# Changes to a nanobody directed at an archaeal CRM domain

A surface that mixes exposed hydrocarbon, charge and free backbone poses a chemical problem: a binder must cover the nonpolar patches without leaving polar groups buried and unpaired. The site studied here, on an archaeal CRM domain-containing protein, was such a surface. All structures and binding outcomes were estimated by computation, and none was measured.

Target sequence: MMKAPLHIIKYAKNRDLLVSLRIGKEGVTDSLIKELDAQLRSKNIIKLKANKQILASSEQRNTVFLDLANSTNSSLIFQRGNVAVYWRPK

Starting nanobody: QVQLQESGGGLVQAGGSLRLSCAASGNTSRISTMGWYRQAPGKEREFVAGIYGVRTNYADSVKGRFTISRDNAKNTVYLQMNSLKPEDTAVYYCAARLRNSVPLYWGQGTQVTVSS

Numbering is sequential along each chain, without an antibody scheme. In the starting model, the binder's CDR3 followed the target loop around Val28, while CDR2 lay near target Ile33, Asp37 and Asn70. Each design altered the binder and was compared with the baseline, the best design up to that point.

## Threonine 56 to tyrosine, leucine 104 to methionine

Predicted binding with these changes held, and the baseline stayed. In CDR3, Met104 packed against target Asp67 instead of Val64, while Tyr56 in CDR2 made no steady contact. Binder Tyr52 and Arg55 gained hydrogen bonds to target Asn70, but Arg55 lost its salt bridge to Asp37, so gains and losses may have cancelled.

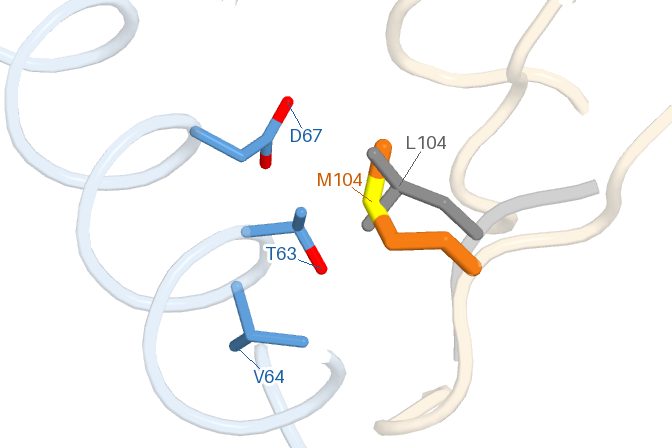
Leucine 104 to methionine beside target Thr63, Val64 and Asp67, with the old side chain gray, the new orange and the target blue. These views use one predicted model apiece and draw its polar contacts as dashes; the text follows the consensus of the predictions, so the two can differ.

## Asparagine 57 to threonine, proline 103 to threonine

This binder was predicted to be stronger and became the baseline. In CDR2, Asn57 had only packed against target Asn70; Thr57 also reached Met1 and Asn73, hydrogen-bonding to Asn73 and the Asn70 backbone. Position 103 remained peripheral, but neighboring Val102 gained contacts with target Leu55 and Gln60. Either change could have contributed.

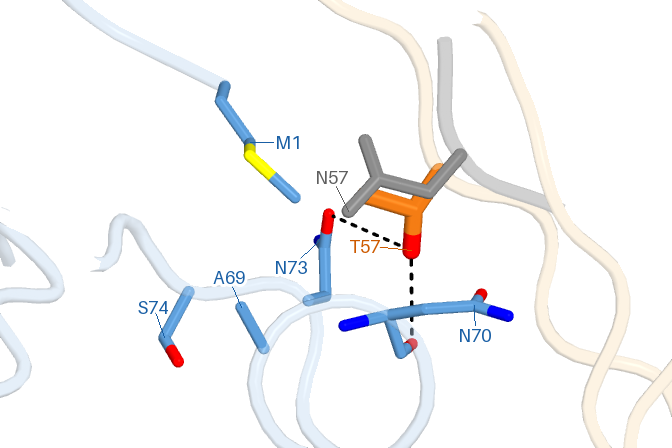
Asparagine 57 to threonine near target Met1, Asn70 and Asn73.

## Isoleucine 51 to tyrosine, tyrosine 52 to histidine, asparagine 100 to leucine

Once these changes were made, the predicted interaction was severely undermined, and no reliable pose emerged. Ile51 had been marginal, but Tyr52 had hydrogen-bonded to target Asp30 and covered Ile33 and Ser71, and Asn100 in CDR3 had paired with the Val28 backbone. The damage could not be assigned to one change.

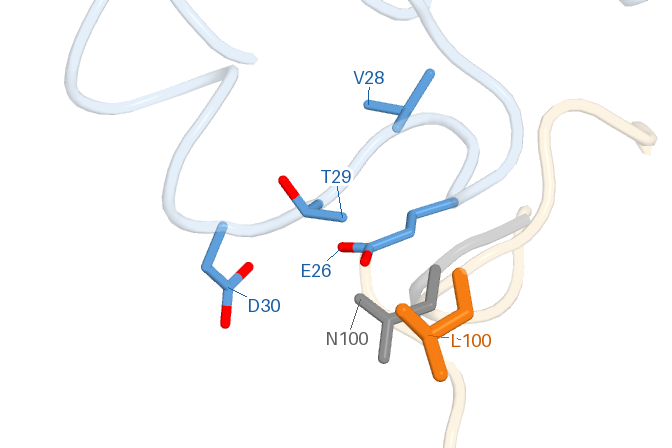
Asparagine 100 to leucine near target Val28 and Thr29, with the variant laid onto the earlier pose.

## Tyrosine 58 to phenylalanine, alanine 59 to glutamine, asparagine 100 to arginine

These CDR2 and CDR3 changes greatly weakened predicted binding, leaving the binder's placement uncertain. Tyr58 and Asn100 had bonded to target Met1 and Val28, respectively, and Ala59 had grazed Met1. Both bonds used the backbone, so any harm from the new side chains may have come through crowding or loop shape.

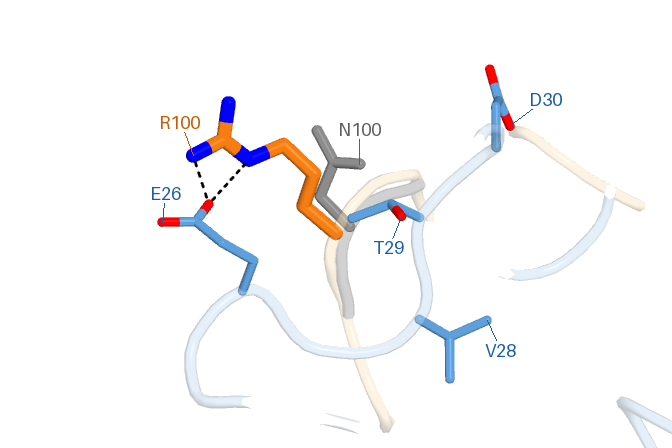
Asparagine 100 to arginine near target Val28 and Thr29.

## Tyrosine 58 to asparagine, arginine 97 to isoleucine

Predicted binding with this pair worsened, and the pose shifted. Arg97 in CDR3 had linked two parts of the target, forming a salt bridge with Asp67 and a hydrogen bond to the Val28 backbone. Isoleucine packed against Thr63, Val64 and Asp67 but could supply neither polar interaction, a plausible cost. Asn58 also lost hold of target Met1.

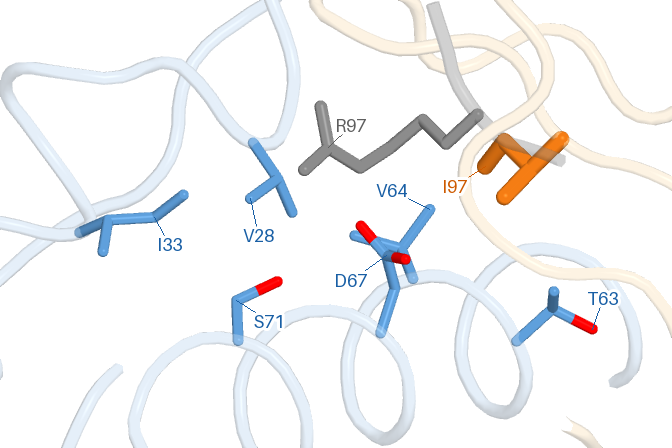
Arginine 97 to isoleucine among target Val28, Thr63, Val64 and Asp67.

## Tyrosine 58 to tryptophan, alanine 59 to glycine

This binder was predicted to be comparable to the baseline, which was retained. Trp58 kept the backbone hydrogen bond to target Met1, showing that it did not require tyrosine. Gly59, like alanine, only brushed Met1.

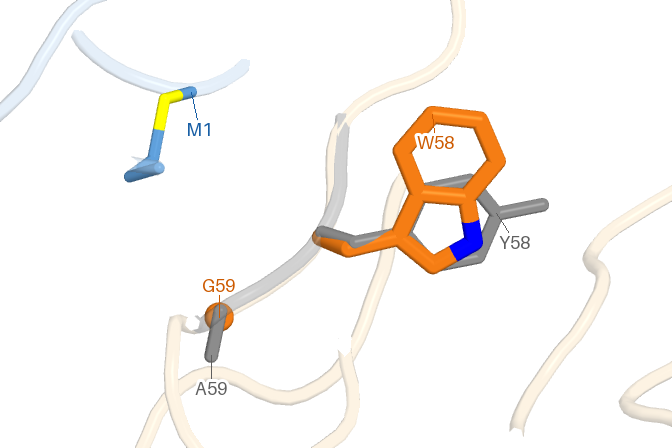
Tyrosine 58 to tryptophan and alanine 59 to glycine beside target Met1.

## Isoleucine 51 to valine, tyrosine 52 to phenylalanine, tyrosine 58 to phenylalanine

Once CDR2 carried these changes, the modelled interaction was weakened. Lacking a hydroxyl, Phe52 lost the hydrogen bond to target Asp30 and packed against Asp67, Asn70 and Ser71, leaving Ile33. Val51 and Phe58 made no steady contact, and binder Arg55 lost its salt bridge. The hydroxyl may have helped position the loop, although it was not tested alone.

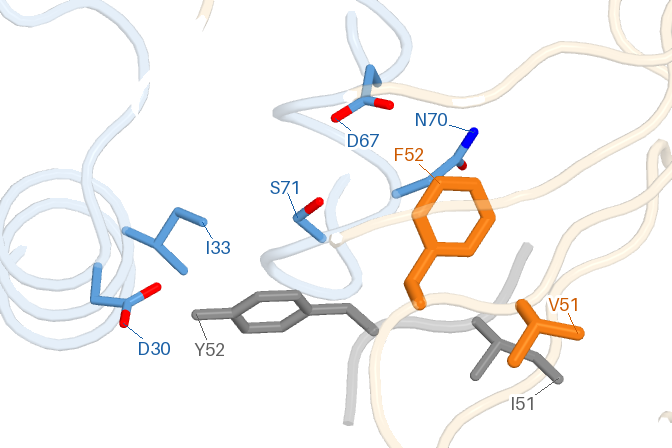
Tyrosine 52 to phenylalanine and isoleucine 51 to valine near target Asp30, Ile33 and Asn70.

## Serine 32 to tyrosine, threonine 57 to tryptophan, alanine 59 to isoleucine

These enlargements in CDR1 and CDR2 sharply weakened predicted binding and gave no dependable pose. Ser32 and Ala59 had been peripheral, whereas Thr57 had nestled among target Met1, Asn70 and Asn73. An indole may have been too bulky there.

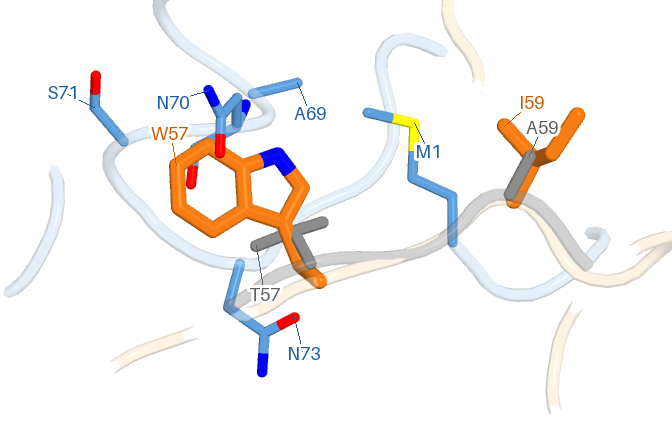
Threonine 57 to tryptophan and alanine 59 to isoleucine near target Met1 and Asn70, with the variant laid onto the earlier pose.

## Threonine 57 to asparagine, threonine 103 to arginine, leucine 104 to phenylalanine

Predicted binding with these changes improved, establishing a new baseline. Phe104 extended leucine's packing from target Val64 to Thr63 and Asp67, plausibly covering more of the helix, while Arg103 merely grazed Gln60. The restored Asn57 contacted only target Asn70, but binder Arg55 and Thr56 took up hydrogen bonding to Asn73. Threonine 57 was thus dispensable in this combination.

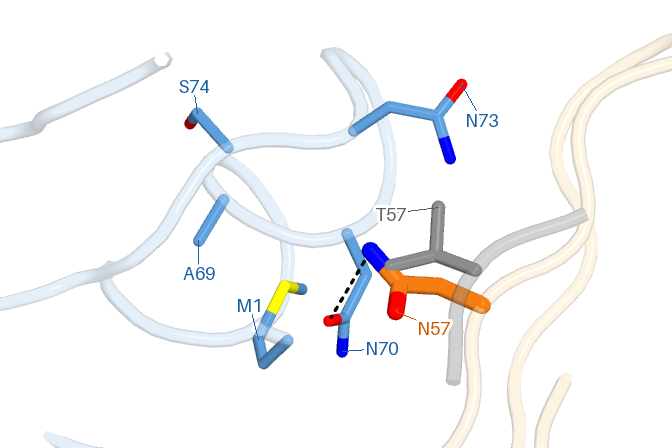
Threonine 57 to asparagine near target Asn70 and Asn73.

## Tyrosine 58 to serine, asparagine 100 to phenylalanine, phenylalanine 104 to glycine

This binder was predicted to be far weaker and adopted a different pose. Phe100 abandoned the backbone pairing with target Val28 and packed among Val28, Ile33, Val64, Asp67 and Leu68. Ser58 and Gly104 made no steady contact. The new packing apparently could not offset the lost pairing and the missing side chain at 104.

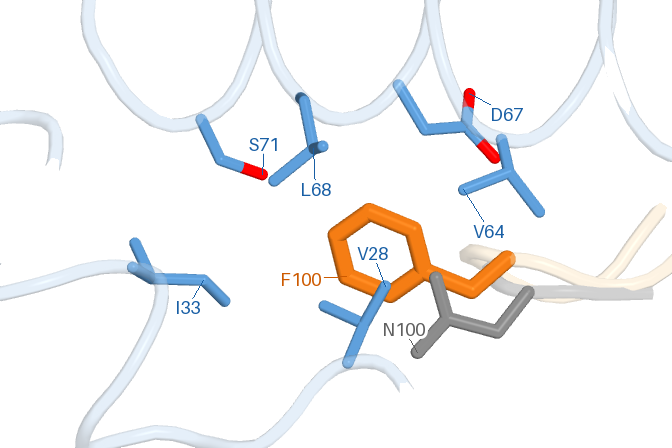
Asparagine 100 to phenylalanine among target Val28, Ile33 and Leu68, with the old binder laid onto the new pose.

## Asparagine 57 to threonine, arginine 97 to histidine, valine 102 to glutamine

Once these changes were made, the computed interaction was badly undermined, with no credible pose. Threonine 57 had been accommodated earlier, which directed suspicion toward CDR3. Histidine, shorter and mostly neutral, was unlikely to span target Val28 and Asp67, and glutamine put a polar group where Val102 had packed against Gly27 and Leu55.

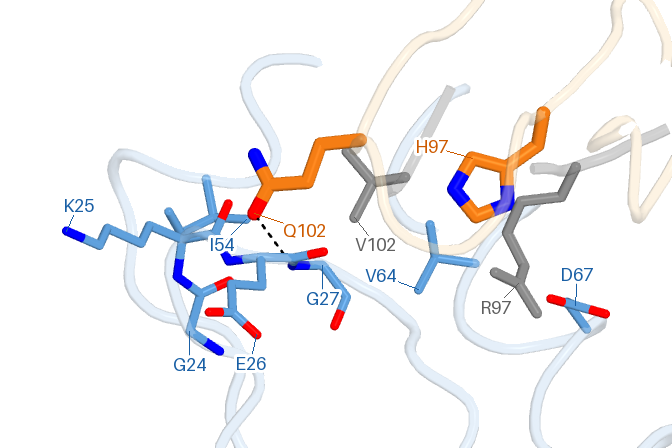
Valine 102 to glutamine and arginine 97 to histidine near target Gly27, Ile54 and Asp67.

## Serine 32 to alanine, glycine 53 to lysine, phenylalanine 104 to isoleucine

These changes across all three CDRs strengthened predicted binding and were carried forward as the baseline. Ile104 covered target Thr63 and Val64 without reaching Asp67. Ala32 made no steady contact, and Lys53 only skirted target Asp30. The gain may have been indirect: binder Phe47 now packed against target Leu66, and Asn57 traded its hydrogen bond with Asn70 for bonds to backbone groups, including those of Ala69 and Ser74.

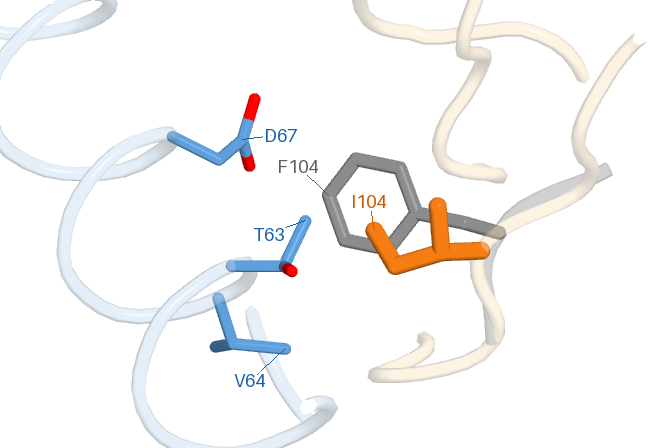
Phenylalanine 104 to isoleucine beside target Thr63, Val64 and Asp67.

## Arginine 55 to threonine, tyrosine 58 to leucine, serine 101 to leucine

Predicted binding with these changes worsened greatly. Arg55 had formed a salt bridge with target Asp37 and bonded to the Ser71 backbone; threonine only packed against Asn73. Leu58 and Leu101 lost backbone bonds to target Met1 and Val28, respectively. Since the first design had tolerated losing that salt bridge, the combined losses were the likelier cause.

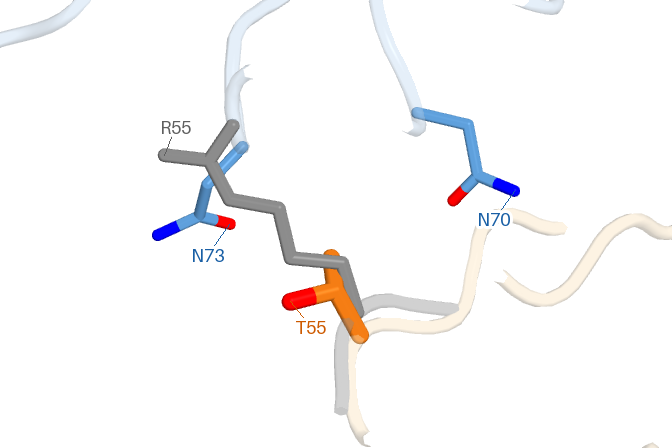
Arginine 55 to threonine near target Asn70 and Asn73, with the old binder laid onto the new pose.

## Isoleucine 51 to leucine, arginine 97 to tyrosine, arginine 103 to tyrosine

This binder was predicted to be much weaker, and its pose shifted. None of the new residues made steady contact, and binder Tyr52 left target Asp30 and Ile33. Positions 51 and 103 had been marginal, so losing the Arg97 link between target Val28 and Asp67 probably mattered most.

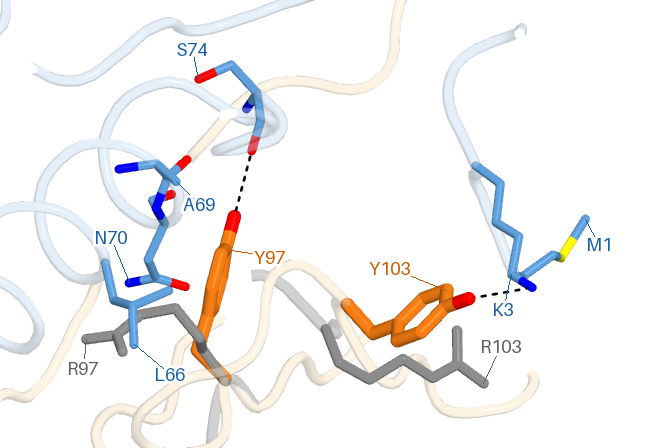
Arginines 97 and 103 to tyrosine, with target Met1, Leu66 and Asn70 drawn and the old binder laid onto the new pose.

## Threonine 28 to isoleucine, lysine 53 to phenylalanine, valine 54 to glutamate

Once these CDR1 and CDR2 changes were made, the predicted interaction was preserved, and the baseline stood. None of the new side chains steadily touched the target. Lysine's slight contact with target Asp30 therefore seemed to contribute little.

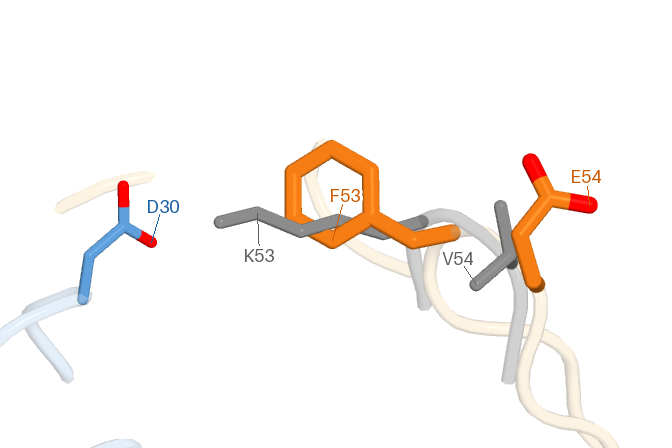
Lysine 53 to phenylalanine and valine 54 to glutamate, with target Asp30.

## Valine 54 to glutamate, arginine 103 to isoleucine

These CDR2 and CDR3 changes left predicted binding about the same and were not kept. Neither new residue engaged the target, although binder Val102 gained packing against target Val64. A positive charge at 103 appeared unnecessary.

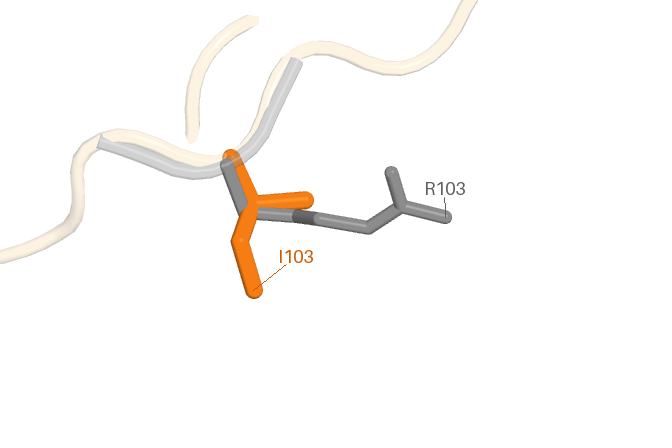
Arginine 103 to isoleucine, with no target residue close enough to draw.

## Asparagine 57 to histidine, arginine 97 to histidine, valine 102 to asparagine

Predicted binding with these changes fell steeply, and no trustworthy pose was found. Asn57 had bonded to the backbone of target Met1, Ala69 and Ser74, Arg97 had paired with Asp67, and Val102 had covered Leu55. Histidine at 97 again accompanied a polar residue at 102, so their effects remained inseparable.

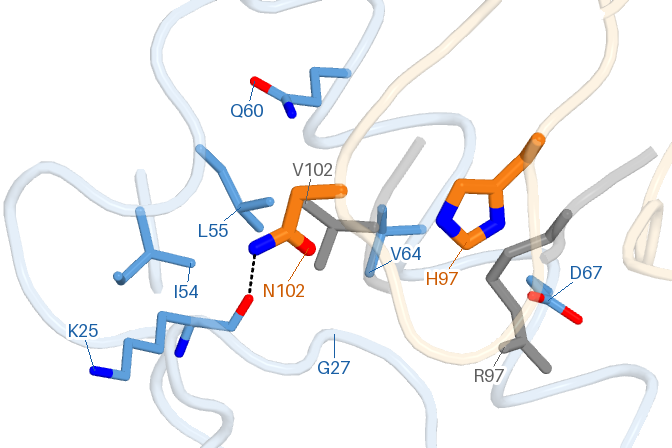
Valine 102 to asparagine and arginine 97 to histidine near target Gly27, Leu55 and Asp67.

## What the target asks of a binder

The twelfth design was the best overall, with a confidently modelled interface and far better predicted binding than the start. Its net changes were serine 32 to alanine, glycine 53 to lysine, proline 103 to arginine and leucine 104 to isoleucine.

Final nanobody: QVQLQESGGGLVQAGGSLRLSCAASGNTSRIATMGWYRQAPGKEREFVAGIYKVRTNYADSVKGRFTISRDNAKNTVYLQMNSLKPEDTAVYYCAARLRNSVRIYWGQGTQVTVSS

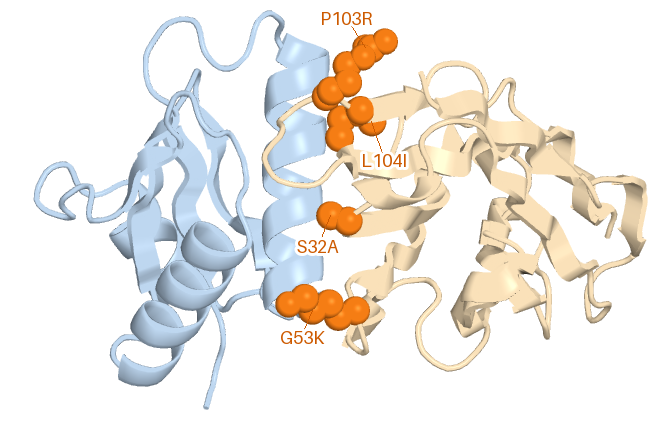
The final complex, with the target pale blue, the binder pale orange and side chains differing from the start as orange spheres.

In CDR3, the predictions favored Arg97 linking target Asp67 and Val28, compact polar residues at 100 and 101 whose backbones paired with Val28, and hydrophobic residues at 102 and 104, covering target Leu55 and the helix at Thr63 and Val64. In CDR2, they favored Tyr52 against target Asp30 and Ile33, Arg55 facing Asp37, and asparagine or threonine at 57 beside Asn70. Binder Thr33, Tyr37, Arg45, Phe47 and Trp106 also contacted the target but were never varied.

Binder positions 28, 53, 54 and 103 tolerated varied chemistry. The predictions disfavored designs that replaced Arg97 or Tyr52, put rings at 57, enlarged 100 or 101, made 102 polar, or removed the side chain at 104. Because changes always came in groups, each of these preferences remained an inference.